The starting design was a 64-residue helical minibinder that lay with its first helix against a FAS1 domain-containing protein from Gemmata.

Target: MRSSQFTAGVLVALLALAFPARTADTGTIYDTLTARDGHTVLAVAAKEAAEVAALKGTTQYTLFAPLDSAFKKLDDTTIGEIATKKDVVQRLLRSHLVAGRYTVADLKKPDSKELKTVHGNVLKVEDTKDGLLVGGVKIVTADIVCSNGVIHTTDSTLPLPKE

Starting binder: DVEDYSSVEILIIILFQILAEKTGAKEEAEKLFEELLNNGASPEEIAEKLMEFLRERKKEQEKQ

Computed backbone of the complex, before any changes:
């Protein structure tokens, strides 16, 4: 007995197995932030700042994400303000977030020398021999792809706007 | 026990644990946080007391 429908069914099943995981690894910025080690401060700050919905949405963002160790470099007064003042937490998160998707290749283009954050302050982009600087801070791990943008990690916090 | 705390309380714990590691006072800061929380201190009061504690600890280490 010859049946092409049995052969076609097996081929479809094999193709499904061949490509099952390609889209399963890409989460939102928020999903990626919580899944990676070393970003607990920023993930909780996003929740306190009421920004989780934005970071899980469909609007494209670039997040400059300080590692938890980056917060060790802040003075005690600044830590206390971040810990207890919601407006300071919101400024922290929004000053690290840029609308649009900016990979390292995008950041090196001449028309990307300055980035306006969601807070409204400006980050200077400098392509130096020692690496790419954003807001005067070196990127540690670049081009972490998310479904709604990209994350670049840093070993220092970006300048915190006073207002 | 993280699910038992508000986001602001978690932020306080994490940030001051990070700072306390520099002074070797992580366990003492955690104990002070728990004591203040159990006594009904507000998040602002907790942060003030933890900041004062870590500042005094830093001064003591600088004198050694």
């Amino acid at each position: 007995m010859r049946s092409s429908q049995f052969t076609a069914g097996v081929l479809v099943a094999l193709l499904a197995l061949a490509f099952p995981a390609r889209t399963a690894d890409t989460g939102t910025i928020y999903d990626t932030l919580t899944a990676r080690d070393g970003h607990t401060v920023l993930a909780v700050a996003a929740k306190e700042a009421a920004e989780v919905a934005a970071l899980k949405g469909t609007t494209q963002y670039t997040l400059f994400a300080p590692l938890d160790s980056a917060f060790k470099k802040l003075d005690d007064t600044t830590i206390g303000e971040i810990a207890t003042k919601k407006d300071v937490v919101q400024r922290l998160l929004r000053s690290h977030l840029v609308a649009g998707r900016y990979t390292v290749a995008d950041l090196k283009k001449p028309d990307s020398k300055e980035l306006k954050t969601v807070h409204g302050n400006v980050l200077k982009v400098e392509d130096t021999k020692d690496g790419l600087l954003v807001g005067g801070v070196k990127i540690v791990t670049a081009d972490i792809v998310c479904s709604n943008g990209v994350i670049h990690t840093t070993d220092s916090t970006l300048p915190l706007p006073k207002e | 026990d993280v699910e038992d705390y508000s986001s602001v309380e978690i932020l306080i714990i994490i940030l001051f644990q990070i700072l306390a590691e520099k002074t070797g006072a992580k366990e003492e800061a955690e104990k002070l946080f728990e004591e203040l929380l159990n006594n009904g201190a507000s998040p602002e009061e907790i942060a003030e007391k933890l900041m004062e504690f870590l500042r005094e600890r830093k001064k003591e280490q600088e004198k050694q």

The middle of that helix was hydrophobic: I10, L11, I12, L15 and L19 covered a patch formed by the target's V41, V44, A45, I79, I82 and A83, with I18 alongside. At one end, binder S7 leaned on target K47 and hydrogen-bonded to E48. At the other, binder E21 formed a salt bridge with target K72, and binder K22 hydrogen-bonded to that lysine's backbone. All structures and outcomes here were computed, and none was measured. Each step was compared with the parent, meaning the best design up to that point.

The first step was V8A, at a helix 1 valine that only grazed the target's E48 and A83. The modelled interface improved, and this variant became the parent. The backbone of A8 now hydrogen-bonded to target E48. Alanine suits a helix better than β-branched valine does, and removing the branch may have let this turn settle against the glutamate.

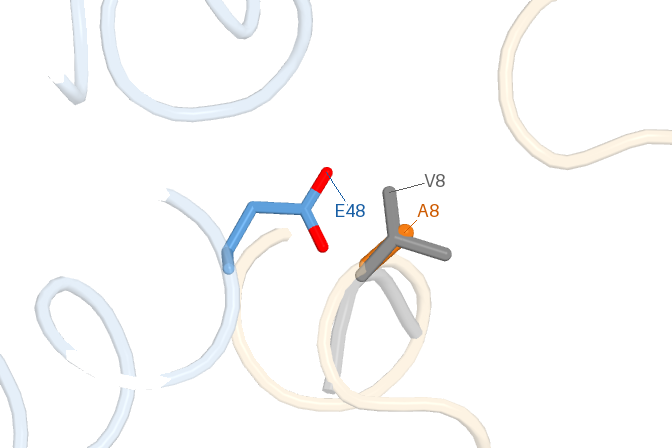
V8A beside target E48, with the old side chain in gray, the new one in orange and the target in blue. Each close-up shows one of several predicted models, with close polar atoms joined by dashes; the text goes by what most predictions agree on, which may be fewer bonds.

V2I lengthened a residue in the binder's N-terminal loop that rested on target A13. Predicted binding was essentially unchanged, so the parent stayed. The isoleucine found no steady contact, which suggested that the touch on A13 had been worth little.

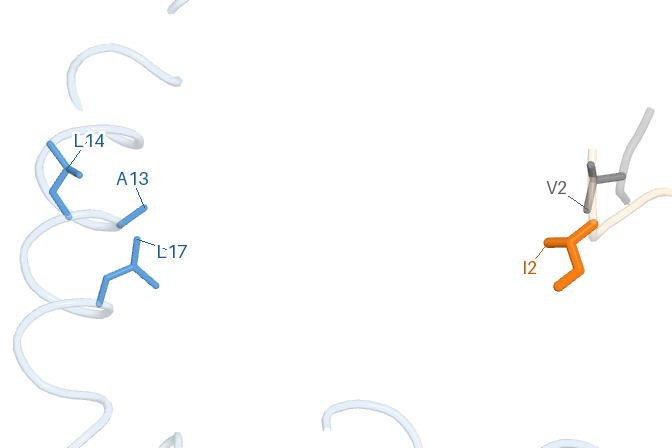
V2I with target A13, L14 and L17.

E34L replaced a helix 2 glutamate that lay against target F6. The modelled interaction was about as strong as before, and the mutation was dropped. Leucine also sat on F6, and binder I13 picked up target L11. The carbon stem of glutamate may already have supplied what the aromatic ring could use.

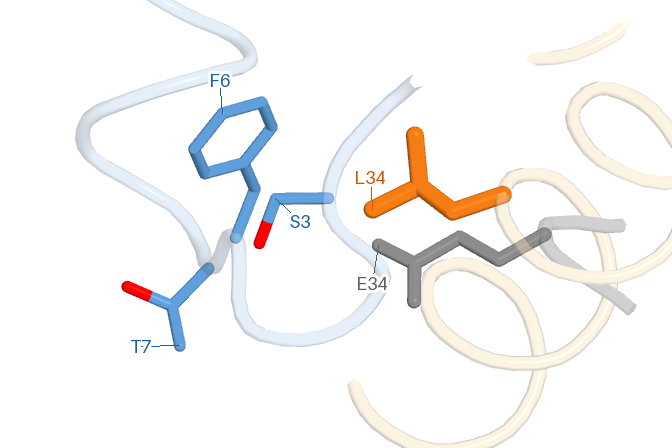
E34L with target S3, F6 and T7.

Next came K22Q. In the parent, this helix 1 lysine hydrogen-bonded to the backbone of target L74 and formed a salt bridge with D76. The swap was expected neither to help nor to hurt, and it was not kept. Glutamine lost both interactions and merely brushed target K72, while binder A47 came off target T84. Binder L11 and L15 gained target I82 and F71, respectively, so better packing may have offset the polar losses.

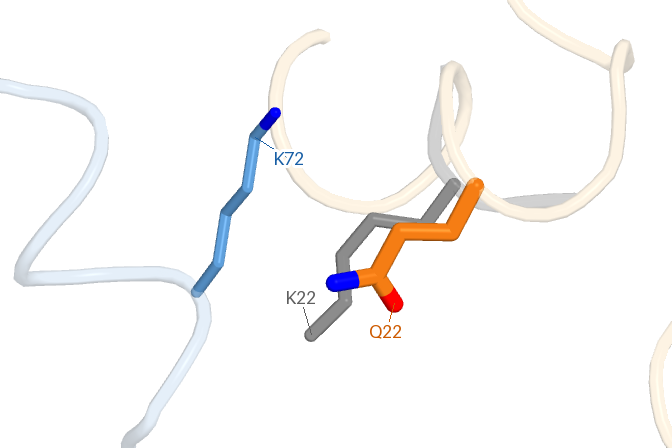
K22Q beside target K72.

E3K reversed the charge of a binder loop residue that hardly reached target L17. It made no real difference to predicted binding and was set aside. The lysine was just as distant a neighbour, and neither charge had an evident partner on the target.

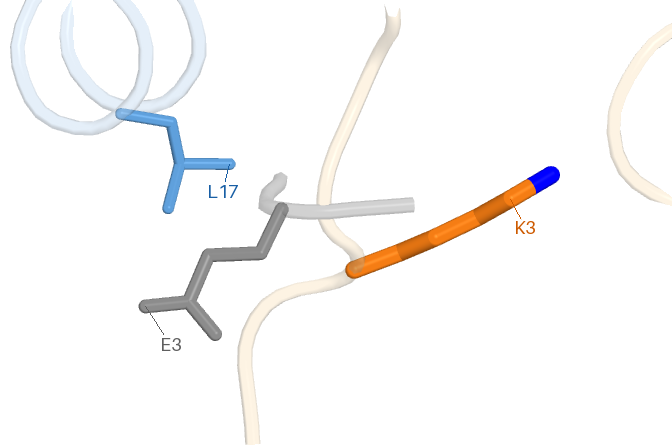
E3K near target L17.

L11V shortened a binder leucine that nestled among the target's V44, A45, E48 and V89. The modelled interface deteriorated sharply, and the parent was retained. The variant could not be placed on the target with any confidence, so there were no new contacts to read. Valine is a carbon shorter and branches next to the backbone, and it probably could not fill the space that leucine did. Being hydrophobic was not enough here.

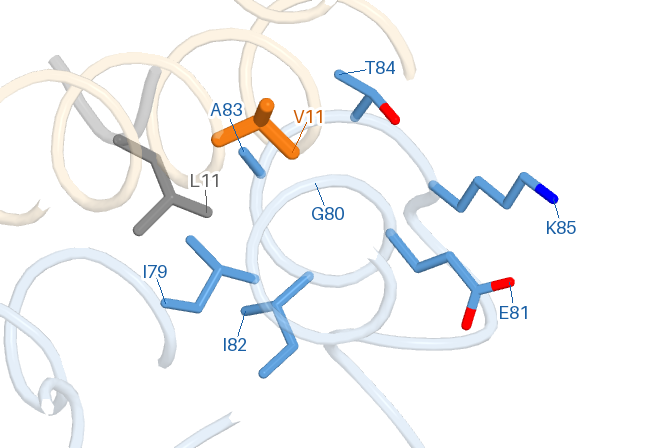
L11V laid onto the parent's pose, with target residues I79 to K85.

F16M exchanged a helix 1 ring that skimmed target G80 and A83 for a flexible chain. The modelled interaction held level, and F16 stayed. Methionine made only a glancing contact with A83, consistent with a rim position that did not depend on an aromatic group.

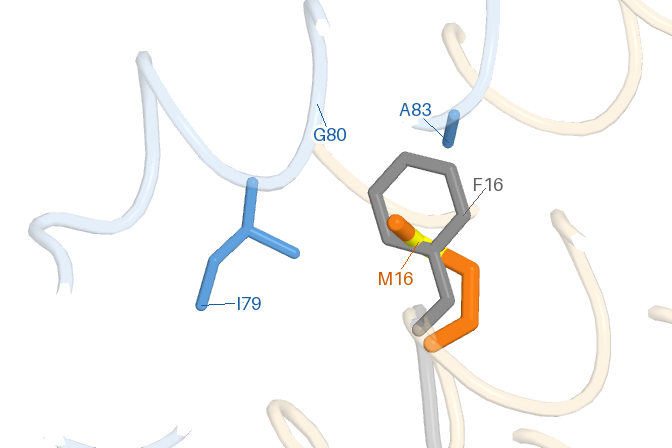
F16M with target I79, G80 and A83.

I14E put a charge where the binder's isoleucine had packed against target V41. Predicted binding hardly moved, and the parent stood. The glutamate lay against target T40 instead, binder L15 gained target F71, and binder I12 lost target A83. Position 14 was probably exposed enough for a carboxylate to stay in water.

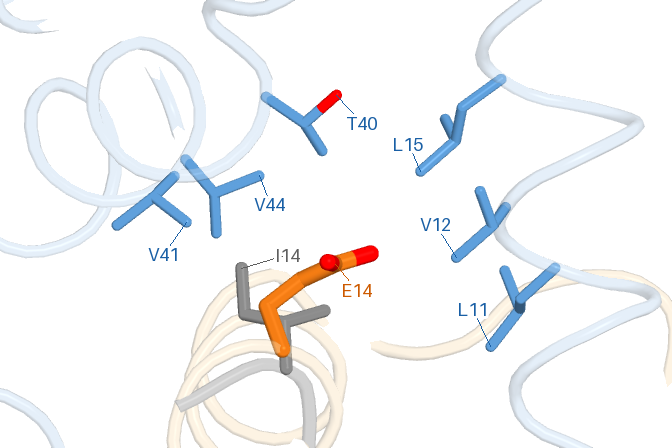
I14E with nearby target residues, including T40, V41 and V44.

R57K changed a helix 3 arginine that had no lasting contact with the target. The modelled interface was much the same, and the mutation was not carried forward. Lysine kept the charge and also stayed clear of the target.

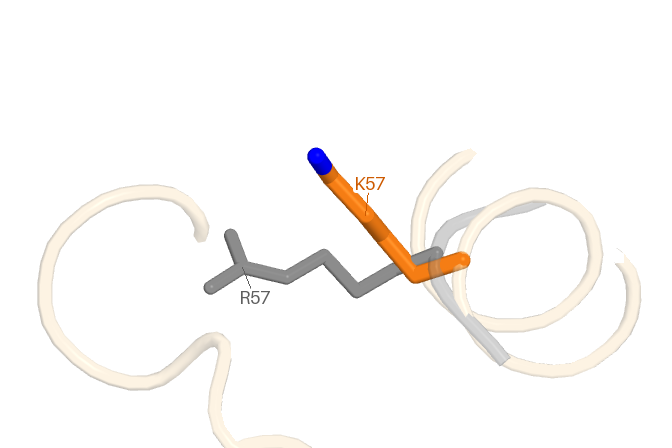
R57K, with no target residue close enough to draw.

E34D shortened the binder glutamate resting on target F6. This was predicted to leave binding about where it was, so E34 remained. Aspartate only brushed target Q5 and F6, and the pose shifted, bringing binder V2 and Y5 onto target V12 and binder I10 onto target A13. With glutamate, leucine and aspartate performing alike, the F6 contact looked dispensable.

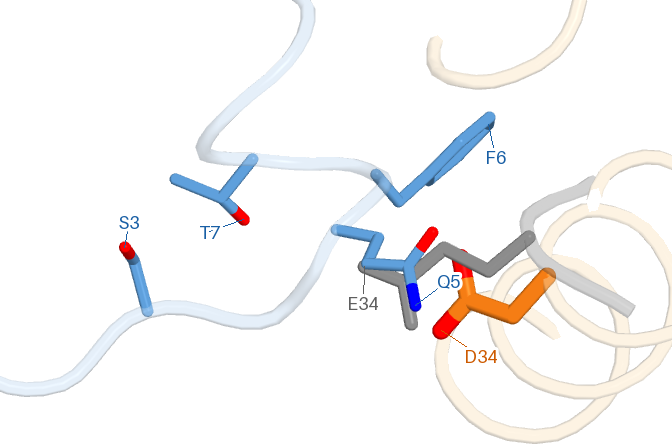
E34D with target S3, Q5, F6 and T7.

I14L/L15M changed two neighbours on helix 1. I14 had touched target V41, while L15 sat among target V41, I79, I82 and A83. Together they left the modelled interaction about equal to the parent's, and neither was kept. Binder L14 spread over target T40, V41 and V44, M15 retained all of leucine's partners, and binder L11 added target I82. Methionine is long and pliable, so it could plausibly fill the same hollow.

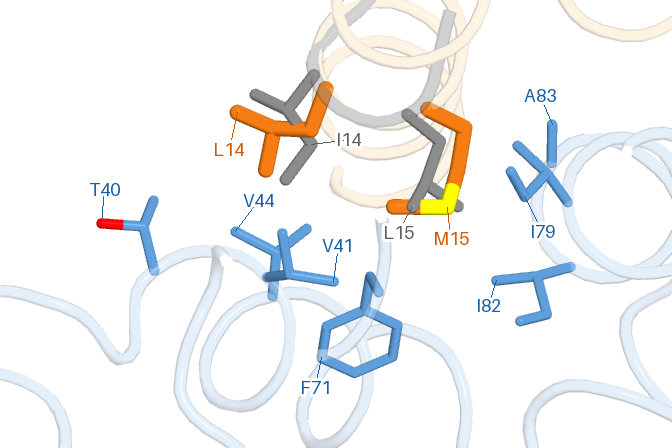
I14L/L15M with target T40, V41, V44, F71, I79, I82 and A83.

I14N tried a small polar residue in place of the binder isoleucine on target V41. No appreciable change in binding was predicted, and the parent carried on. Asparagine scarcely touched target T40 and V41. Giving up that packing at so little cost again pointed to a position on the edge of the interface.

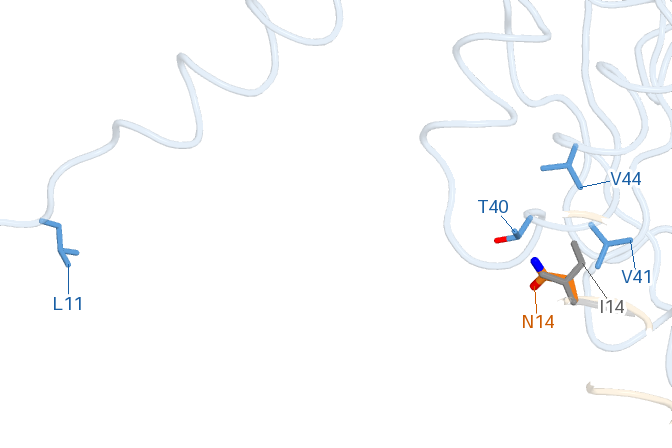
I14N with target L11, T40, V41 and V44.

I14F/L15E put a ring at the binder position touching target V41, and an acid in place of the leucine enclosed by target V41, I79, I82 and A83. The pair was predicted to impair binding severely and was discarded. No trustworthy pose emerged. Burying a carboxylate among nonpolar side chains is costly, and position 14 had been forgiving, so L15E was the likelier cause. Neither mutation was tested alone, however, and the bulky phenylalanine may have contributed.

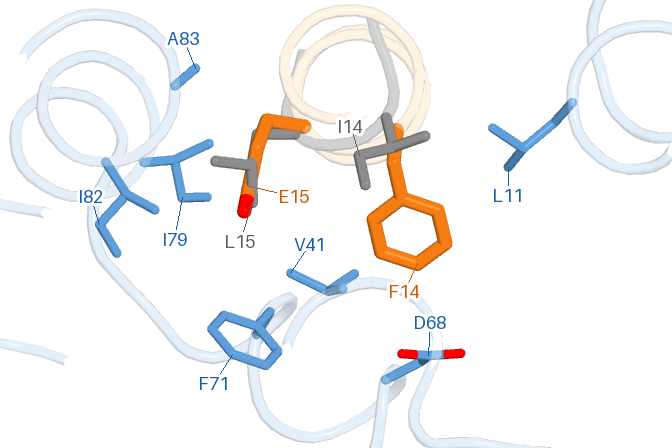
I14F/L15E with nearby target residues, including V41, F71, I79, I82 and A83.

K22R changed the binder lysine that bonded to the target's L74 backbone and D76 side chain. The modelled interaction got much stronger, and the variant, now V8A/K22R, became the parent. Arginine kept both interactions and added a hydrogen bond to the backbone of target K72. Binder I18 gained target I79, although binder I12 left target A83 and the salt bridge from binder E21 to target K72 was lost.

A guanidinium group can donate hydrogen bonds in several directions, which probably let it hold both backbone carbonyls and the aspartate at once. Since glutamine had matched lysine, that geometry seemed to matter more than charge alone.

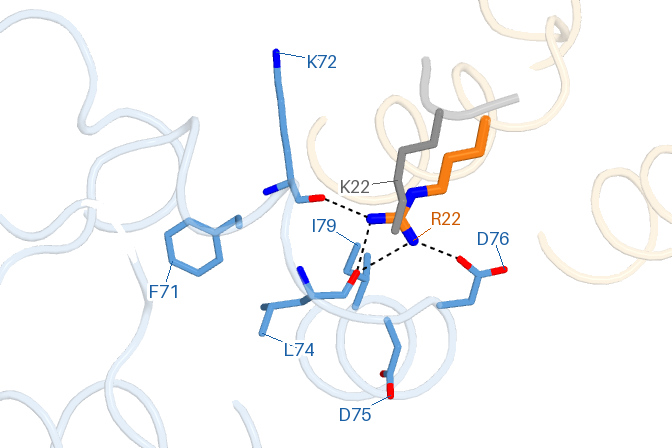
K22R with target F71, K72, L74, D75, D76 and I79.

A8H/L15I enlarged the binder alanine whose backbone bonded to target E48, and reshaped the leucine lying on target V41, I79, I82 and A83. The combination was expected to hurt badly, so the parent was unchanged. H8 kept the backbone hydrogen bond, but I15 reached only target I79 and A83. The pose shifted, and binder I18 lost target F71. A β-branched residue may have fitted this hollow poorly where leucine and methionine had spanned it, though the histidine's share of the damage could not be separated out.

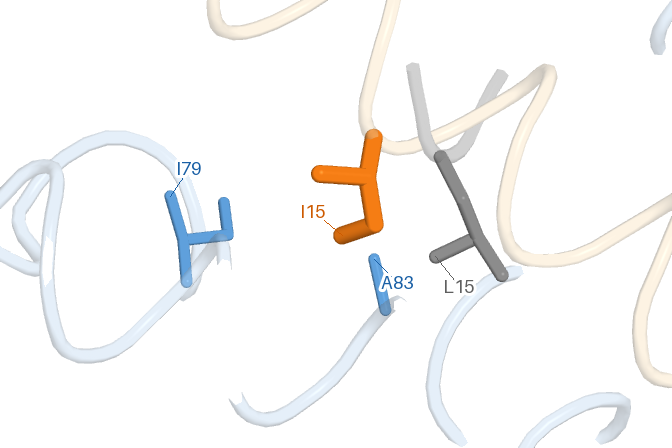
L15I, one of the two mutations in this step, with target I79 and A83.

D1N/A29V altered the binder's first residue and an alanine in helix 2, neither of which had a steady contact with the target. The pair was predicted to improve binding, and both mutations passed into the new parent. N1 and V29 also stayed off the target, so the contacts did not explain the gain, and it could not be assigned to either one.

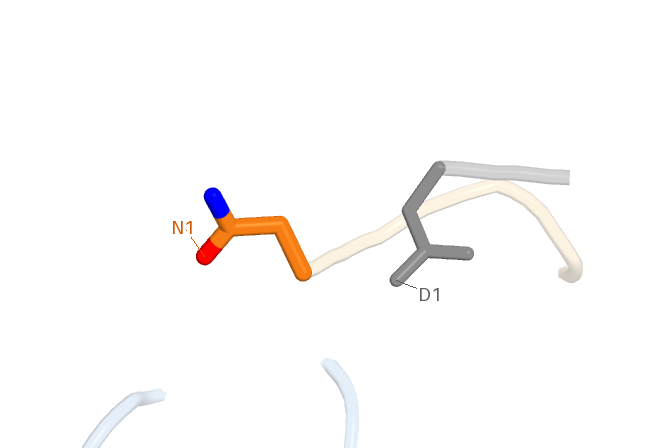
D1N, one of the two mutations in this step, with no target residue close enough to draw.

I14L was then made alone, replacing a binder isoleucine that now touched target L15 and V41. The modelled interface neither improved nor deteriorated noticeably, and I14 was retained. Leucine again covered target T40, V41 and V44, but wider contact at this apparently peripheral site brought no benefit.

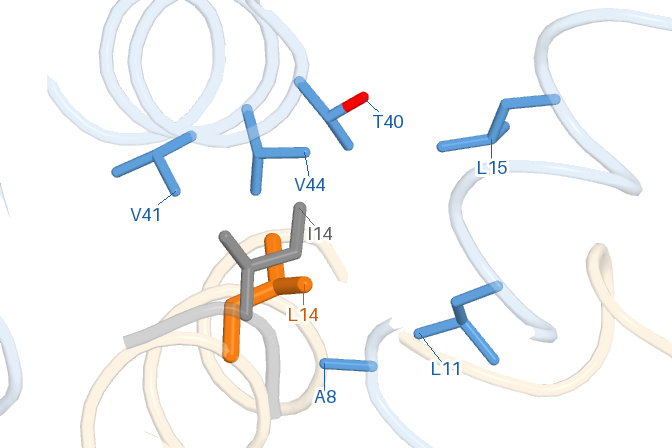
I14L with nearby target residues, including L15, T40, V41 and V44.

The best design overall was D1N/V8A/K22R/A29V. Its modelled interface was confidently placed, and its predicted binding was far better than that of the starting design.

Final binder: NVEDYSSAEILIIILFQILAERTGAKEEVEKLFEELLNNGASPEEIAEKLMEFLRERKKEQEKQ

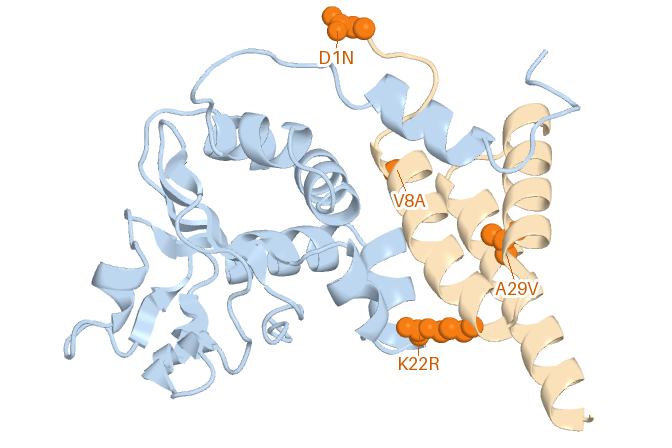
The final complex, with the target in pale blue, the binder in pale orange and the mutated side chains as orange spheres.

For this target, the predictions favored a helix with a hydrophobic middle and a polar anchor at each end. The middle wanted leucine at binder position 11, against target V44, A45, A83 and V89, and leucine or possibly methionine at 15, against target V41, I79, I82 and A83. Binder I10, I18 and L19 extended that surface but were never varied. At one end, S7 and the backbone of A8 engaged target E48, with alanine preferred to valine. At the other, arginine at 22 gave the largest predicted gain, holding the target's K72 and L74 backbone along with D76, which also paired with binder K58 in the final model.

Binder positions 2, 3, 14, 16, 34 and 57 accepted single substitutions with little predicted effect, even where packing increased. The clearest thing to avoid was shortening leucine 11 to valine. The predictions also argued against a charged or β-branched residue at 15, with the caution that each was seen only alongside a second mutation.